# Nanobody replacements against a Hyphomicrobiales DUF2188 domain-containing protein

The target is a DUF2188 domain-containing protein from Hyphomicrobiales.

Target sequence: MPIYRLEPVDRDSPHWQRSWHRDVCLVGAASEAEARELAAAVFDQVVRHQGREPLVAPWSNKDLVTCTEADSVPDHMAEGMVALPDGLGGWQLRGQGVDSTEIDS

Starting nanobody, numbered sequentially along the chain: QVQLQESGGGLVQAGGSLRLSCAASGRTFIINYMGWFRKAPGKEREFVAAINRFFGTIYYADSVKGRFAFSRDNAKNTVYLQMNSLKPEDTAVYYCVAVPGYVPKVADPEFYEYWGQGTQVTVSS

Predicted structure:
């Protein structure tokens, strides 16, 4: 089961206004395309576009986010899960099999 | 690409209980938020409850807190709304909703992309 590392490039782009997260993440998915779709489903903000120059969803944009297979993987990382940096050099796991109470800790 | 099917509506006396179900099909892995809105005659669509699937946070409208309980069965891609202590003012068509992405205002119906056809809940005096 592949784990992908998605890493933002150009974090100053205005397109990042469409995402609540603009740092690295890990994604468990069967392919790069699915990894980008899952990251977008988690992080991209839903907006109603009415303007002249629409913001692009950054996680699916190869010019804004690189996607490579991860070198090291946190324990219990699985398909359908996302990992965010915990600020301490480790990872916070999120996904369908992860209890939300871990966020409160 | 996502279809939502509600069930469990009906007629119940005040003080009674009902359990609504909503099954999702299609490309369900992209759904981040699932939830419920309701529409009563002469009123705007009203937020009832929702969950962020990836963080597990559950949101309730103040009018239903303590009476309604949101739950899910991830293996079946299904969410449930247990409605207890029902009142006549709970009478409405209940819609299951879903969307990929992060919802900045969880109670705003215009952020939800996918809507079921609705199920009628009628609470008699």
């Amino acid at each position: 089961m592949p784990i992908y590392r998605l890493e933002p490039v150009d974090r100053d782009s205005p397109h990042w206004q469409r995402s609540w997260h603009r740092d690295v993440c890990l994604v468990g998915a069967a392919s790069e395309a699915e990894a980008r779709e899952l990251a977008a489903a988690v992080f991209d903000q839903v907006v109603r576009h009415q303007g002249r120059e629409p913001l692009v969803a950054p996680w699916s944009n190869k010019d804004l986010v690189t996607c490579t297979e991860a070198d090291s993987v946190p324990d219990h990382m699985a398909e359908g899960m996302v990992a965010l940096p915990d600020g301490l050099g480790g990872w916070q796991l999120r996904g369908q099999g992860v209890d939300s109470t871990e966020i409160d800790s | 690409q996502v279809q939502l099917q509600e069930s469990g509506g009906g007629l119940v006396q005040a003080g009674g209980s009902l359990r609504l179900s909503c099954a999702a099909s299609g490309r369900t892995f992209i759904i981040n938020y699932m939830g419920w809105f309701r529409k009563a005659p002469g009123k705007e669509r009203e937020f009832v409850a929702a969950i962020n699937r990836f963080f597990g946070t559950i949101y309730y409208a103040d009018s239903v807190k303590g009476r309604f309980a949101f739950s899910r069965d991830n293996a079946k891609n299904t969410v449930y709304l247990q409605m207890n202590s029902l009142k006549p003012e709970d009478t409405a068509v209940y819609y299951c909703v879903a969307v990929p992405g992060y919802v900045p205002k969880v109670a705003d119906p215009e952020f939800y992309e996918y809507w079921g056809q609705g199920t009628q809940v009628t609470v008699s005096s």

All structures and effects described here come from comparing computed models, and none has been measured.

## Candidate 1

The nanobody receives F29Y in CDR1, F54D in CDR2, and G101E and F111N in CDR3. The starting design has no reliable placement on the target, so the original residues have no assignable contacts. Predicted binding is weaker. The candidate is also unplaced, leaving no contacts to explain the loss.

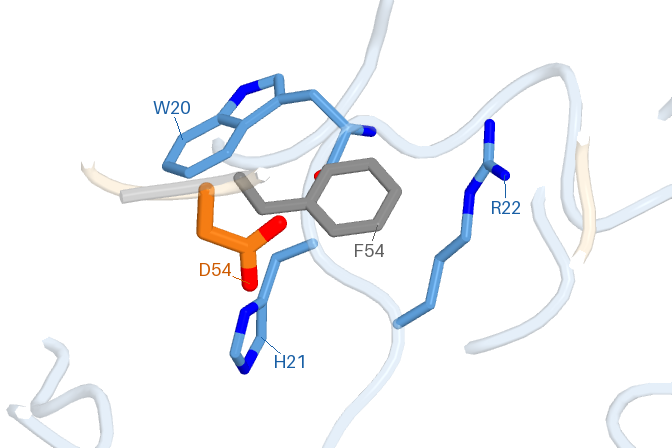
F54D near target Trp20, His21 and Arg22, with the old binder laid onto the new pose; old side chains are gray, new ones orange and target residues blue. Here and below, any dashes link polar atoms that lie close in one sampled model; the text counts only contacts that most of the models share.

## Candidate 2

Y102F removes the hydroxyl from a CDR3 tyrosine with no established partner in the starting design. The modelled interface deteriorates. The hydroxyl may be useful, but neither model is certain enough to show how.

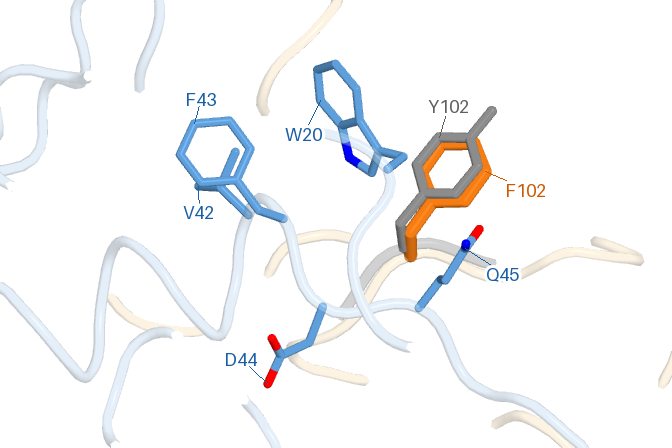
Y102F with target Trp20 and Val42 through Gln45.

## Candidate 3

I30T, G56A, G101L and P104Y alter all three loops of the starting design, at positions without known contacts. The candidate comes out behind in the prediction. Its placement remains uncertain, and no single replacement can be blamed.

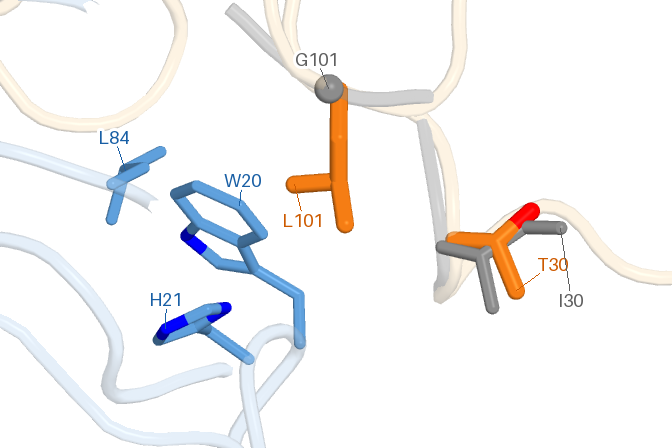
G101L and I30T with target Trp20, His21 and Leu84, the old binder laid onto the new pose.

## Candidate 4

G56R in CDR2 joins G101P, Y102F and E110L in CDR3, again on the unplaced starting design. The combination is computed to be unfavorable. No dependable contacts emerge, although Y102F, already detrimental alone, may contribute.

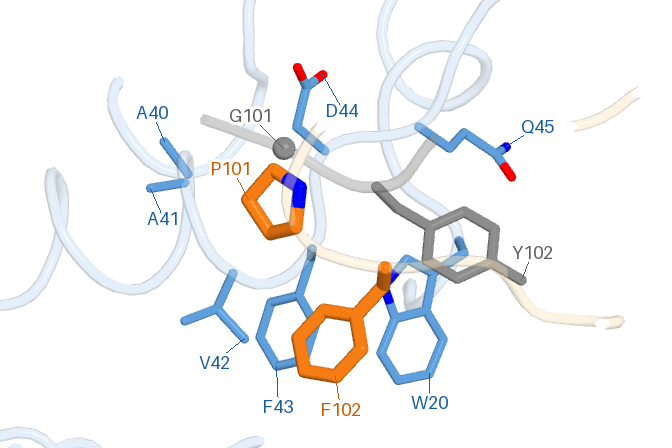
Y102F and G101P with target Trp20 and Ala40 through Gln45.

## Candidate 5

F54W, F55K, Y102L and F111L exchange aromatic residues in CDR2 and CDR3, none with a defined target partner. The set is predicted to weaken binding. The model again offers no trustworthy arrangement from which to infer a cause, and the starting design remains the running best.

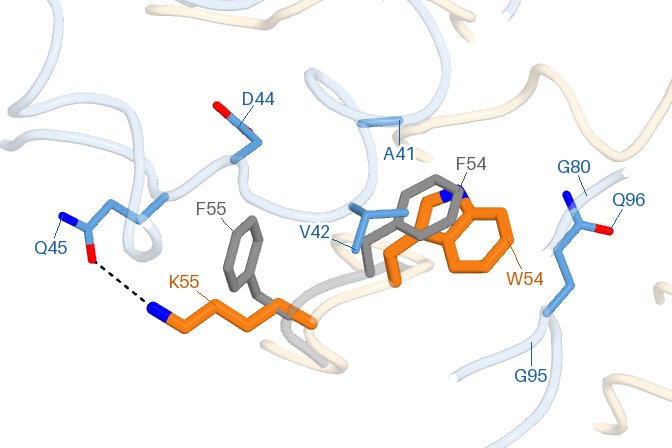
F54W and F55K near target Ala41, Val42, Gly95 and Gln96, with the old binder laid onto the new pose.

## Candidate 6

I30D adds an acid to CDR1, while P100K, K105E and D108Y redistribute charge in CDR3. The old residues have no assignable contacts. The modelled interface improves greatly, and all four replacements enter the running best.

The nanobody now adopts a defined pose. Its Asp30 rests against target Leu38, though close to the like charge of Glu37, and its Lys100 only grazes target Val46. Nanobody Glu105 and Tyr108 have no consistent partner. These contacts hardly explain the gain. The replacements may act through loop shape or overall charge, and none can be credited individually.

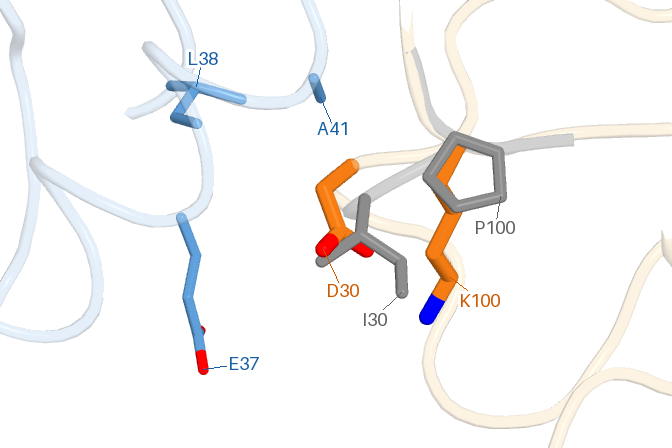
I30D and P100K with target Glu37, Leu38 and Ala41.

## Candidate 7

R53N, F54M, F55I and Y102M are applied to the new running best. In CDR2, Arg53 touches target Gln96, and Phe55 meets target Trp20, Val42 and Arg94. Nanobody Phe54 lies against target Leu38, Val42 and Gly95, sharing a backbone hydrogen bond with the last. In CDR3, Tyr102 contacts target Trp20 and Gln45 and pairs its backbone with those of Asp44 and Val46.

Predicted binding is much weaker, and the defined pose disappears. Methionine and isoleucine are hydrophobic but may be poor substitutes for broad, flat rings.

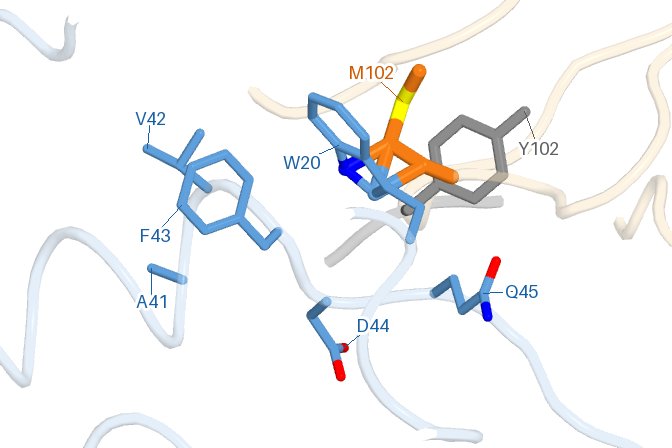
Y102M with target Trp20 and Ala41 through Gln45.

## Candidate 8

I31Y and N32S in CDR1 accompany F54M and F55Q in CDR2. Nanobody Ile31 has no lasting contact, whereas Asn32 touches target Ala41 and hydrogen-bonds to its backbone. The two phenylalanines cover the target patch around Val42.

The candidate falls far behind in the prediction and cannot be placed reliably. Shortening Asn32 could break its hydrogen bond, and losing both rings could uncover the patch, but these effects cannot be separated.

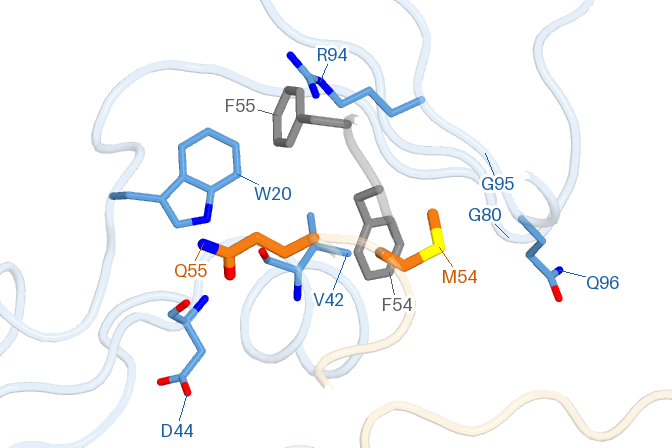
F54M and F55Q with target Trp20, Val42, Arg94 and Gly95.

## Candidate 9

This candidate carries F29Y, R53T, F55S and K100S. Nanobody Phe29 lies along target Glu34, Glu37 and Leu38 in a helix. Nanobody Arg53 meets target Gln96, Phe55 meets Trp20, Val42 and Arg94, and Lys100 brushes Val46.

The modelled interface deteriorates sharply, leaving no dependable pose. One plausible contributor is that serine cannot fill the space of nanobody Phe55. Removing two positive charges may also matter against an acidic target.

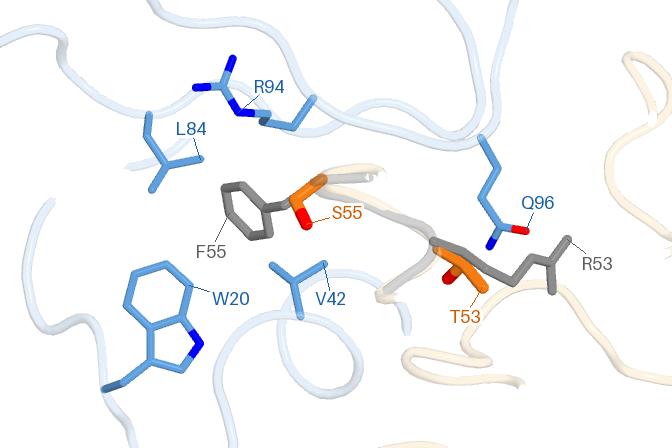
F55S and R53T with target Trp20, Val42, Arg94 and Gln96, the candidate laid onto the earlier pose.

## Candidate 10

P104T replaces a CDR3 proline that makes only glancing contact with target Gln45 and Val46. It is predicted to strengthen binding and is carried into the running best.

Nanobody Thr104 sits against target Gln45, and the neighboring Val103 gains contact with target Val46. Elsewhere, nanobody Phe29 loses target Leu38 and Arg53 loses Gln96. Releasing the proline's backbone constraint may let CDR3 settle closer to this target loop, with threonine's compact side chain suiting the available space.

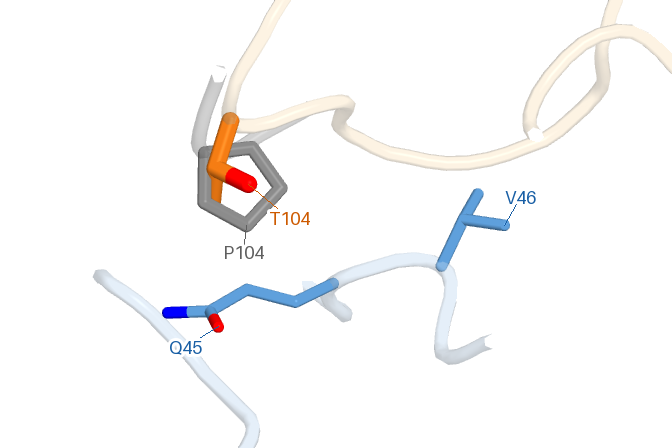
P104T with target Gln45 and Val46.

## Candidate 11

G101R puts a long, charged side chain on a CDR3 glycine whose backbone hydrogen-bonds to that of target Ala41. The replacement is computed to be strongly unfavorable.

The pose shifts, and nanobody Arg101 lies against target Ala40, Asp44 and Val46 without the Ala41 bond. Nanobody Thr104 gains a hydrogen bond to the target Val46 backbone and contact with Val47, while Glu105 forms a salt bridge with target Arg48. Nanobody Val103 loses Val46. The new contacts do not compensate, which suggests that glycine permits a close backbone approach that a side chain obstructs.

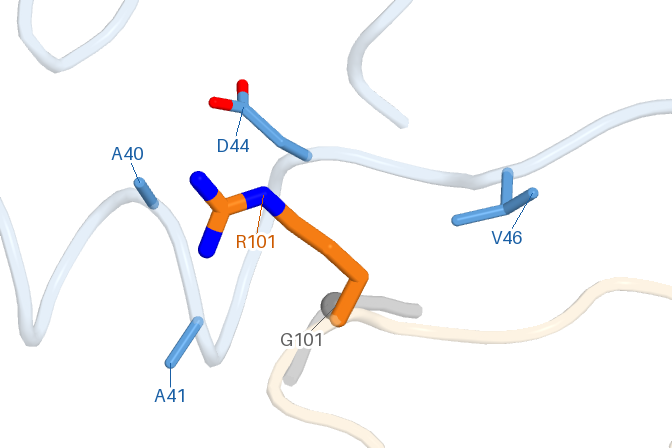
G101R with target Ala40, Ala41, Asp44 and Val46.

## Candidate 12

D30G, F54I, T104N and Y108D are tested together. In the running best, Asp30 touches target Leu38 near Glu37, Phe54 covers Leu38, Val42 and Gly95, and Thr104 meets Gln45. Nanobody Tyr108 now lies against target Arg48 and hydrogen-bonds to it.

The candidate comes out far behind in the prediction, with no settled placement. Neither removing the like-charge pair nor offering target Arg48 an acid rescues it, perhaps because packing is lost at several sites.

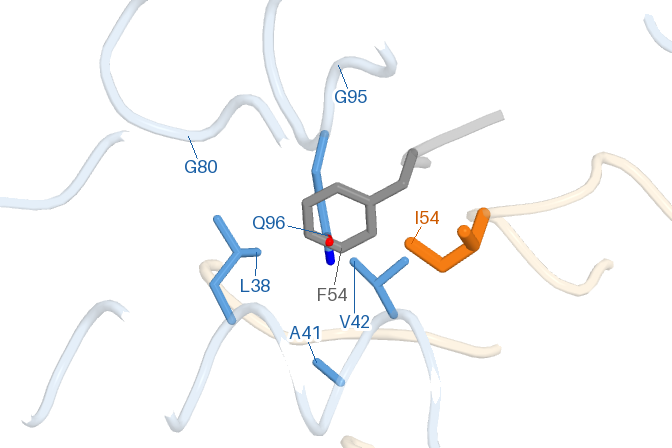
F54I with target Leu38, Ala41, Val42 and Gly95.

## Candidate 13

The replacements are D30E, F54L, F55D and V99I. Nanobody Asp30 and Phe54 both touch target Leu38, Phe55 now rests on Trp20, Leu84 and Arg94, and Val99 skims Val46.

Predicted binding is far weaker, and the pose becomes uncertain. Although aspartate could in principle pair with target Arg94, it probably suits the nonpolar Trp20 and Leu84 poorly. The accompanying replacements may share responsibility.

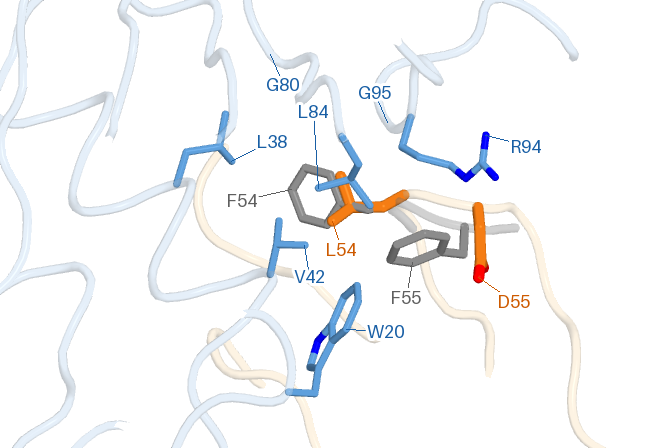
F54L and F55D with target Trp20, Leu38, Val42, Leu84 and Arg94, the candidate laid onto the earlier pose.

## Candidate 14

Y102K alone replaces the CDR3 tyrosine that contacts target Trp20 and Gln45 and makes backbone hydrogen bonds with Asp44 and Val46. The modelled interface deteriorates severely, and no reliable pose remains.

Lysine retains the same backbone groups, so the tyrosine side chain probably holds them in register by resting against the target. Phenylalanine's result in candidate 2 hints that the hydroxyl matters as well as the ring.

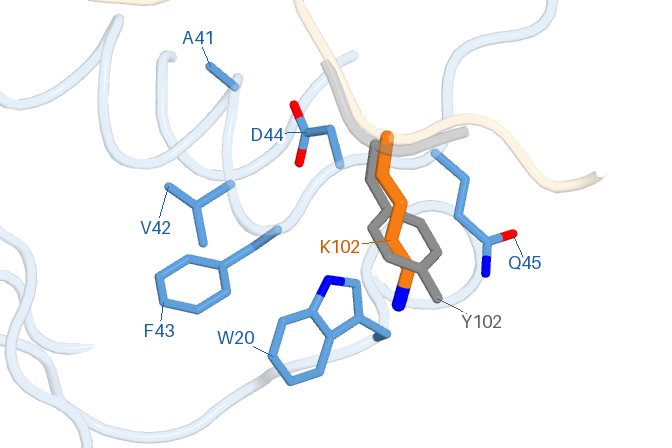
Y102K with target Trp20 and Ala41 through Gln45.

## Candidate 15

R27H accompanies three aromatic exchanges, F54Y, Y102W and Y108F. Nanobody Arg27 forms a salt bridge with target Glu37. Phe54 occupies the target's Leu38 and Val42 patch, Tyr102 meets its Trp20 and Gln45, and Tyr108 engages its Arg48.

The set is predicted to weaken binding greatly, and the placement is lost. Keeping rings is insufficient in this combination. A mostly neutral histidine would forfeit the salt bridge, while altered ring size and hydroxyl groups could disturb the other sites.

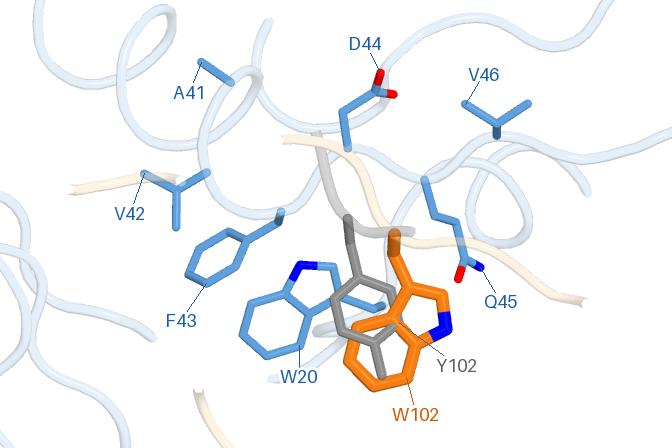
Y102W with target Trp20 and Ala41 through Val46.

## Candidate 16

F29L, F54E, Y108R and E110D span all three loops. Nanobody Phe29 touches target Glu34 and Glu37, and Phe54 sits on Leu38, Val42 and Gly95. Nanobody Tyr108 hydrogen-bonds to target Arg48, which Glu110 only just reaches.

The combination is computed to be highly unfavorable and yields no credible pose. Possible causes include placing an acid on a hydrophobic patch and setting an arginine against target Arg48.

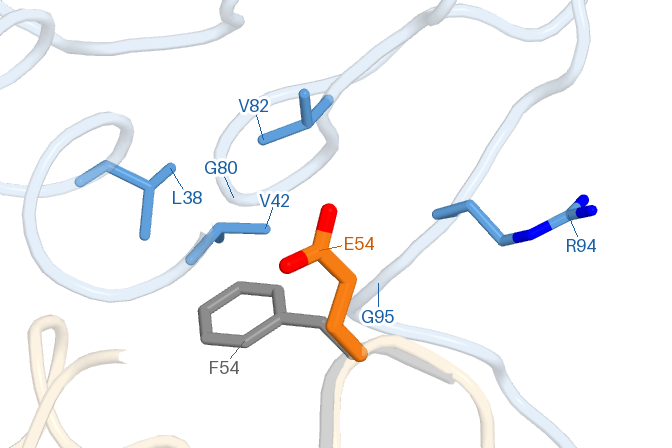
F54E with target Leu38, Val42, Val82 and Gly95, the candidate laid onto the earlier pose.

## Candidate 17

Y108H puts a smaller polar ring in place of the CDR3 tyrosine that both lies against and hydrogen-bonds to target Arg48. Predicted binding is weaker.

Nanobody His108 keeps a hydrogen bond to target Arg48 but loses the packing, and Val103 loses contact with target Val46. Tyrosine probably suits this site by combining a broad ring with a hydrogen-bonding group.

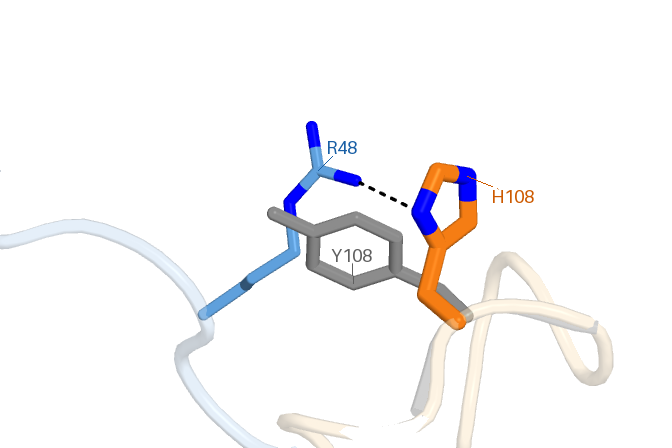
Y108H with target Arg48.

## The resulting design and the target's preferences

The overall best is candidate 10, carrying I30D, P100K, P104T, K105E and D108Y. It comes out far ahead of the starting design in the prediction, although its modelled interface is only moderately confident.

Final sequence: QVQLQESGGGLVQAGGSLRLSCAASGRTFDINYMGWFRKAPGKEREFVAAINRFFGTIYYADSVKGRFAFSRDNAKNTVYLQMNSLKPEDTAVYYCVAVKGYVTEVAYPEFYEYWGQGTQVTVSS

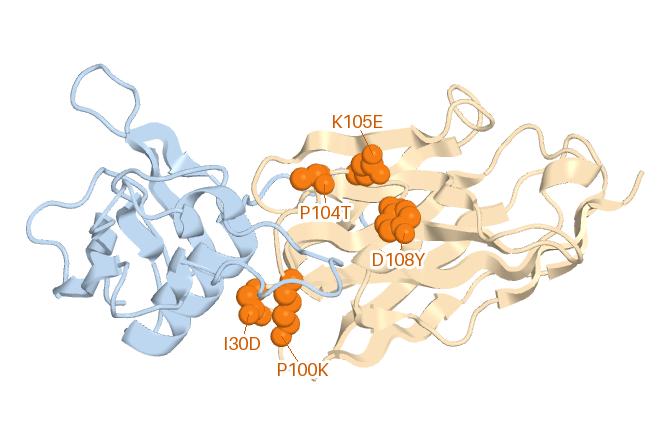
The final complex, with the target pale blue, the nanobody pale orange and side chains that differ from the start as orange spheres.

The predictions favor a CDR3 that runs closely along target Ala41 to Arg48. Single replacements support glycine at nanobody position 101 for backbone approach, tyrosine at 102 against target Trp20 and Gln45, threonine over proline at 104, and tyrosine at 108 against target Arg48. Nanobody Val103 and Phe111 add nonpolar contact with target Val46.

The models also favor keeping nanobody Phe54 on target Leu38 and Val42, and Phe55 on target Trp20, Leu84 and Arg94, although neither was changed alone. In CDR1, Arg27 supplies a positive charge for target Glu37, Phe29 a ring against the helix, and Asn32 a hydrogen bond to the target Ala41 backbone. Nanobody Asp30, Lys100 and Glu105 belong to a favorable set whose individual contributions remain unresolved.

The predictions argue against a bulky side chain at nanobody position 101, smaller or charged substitutes for the interface rings, and giving up close backbone pairing for additional side-chain contacts.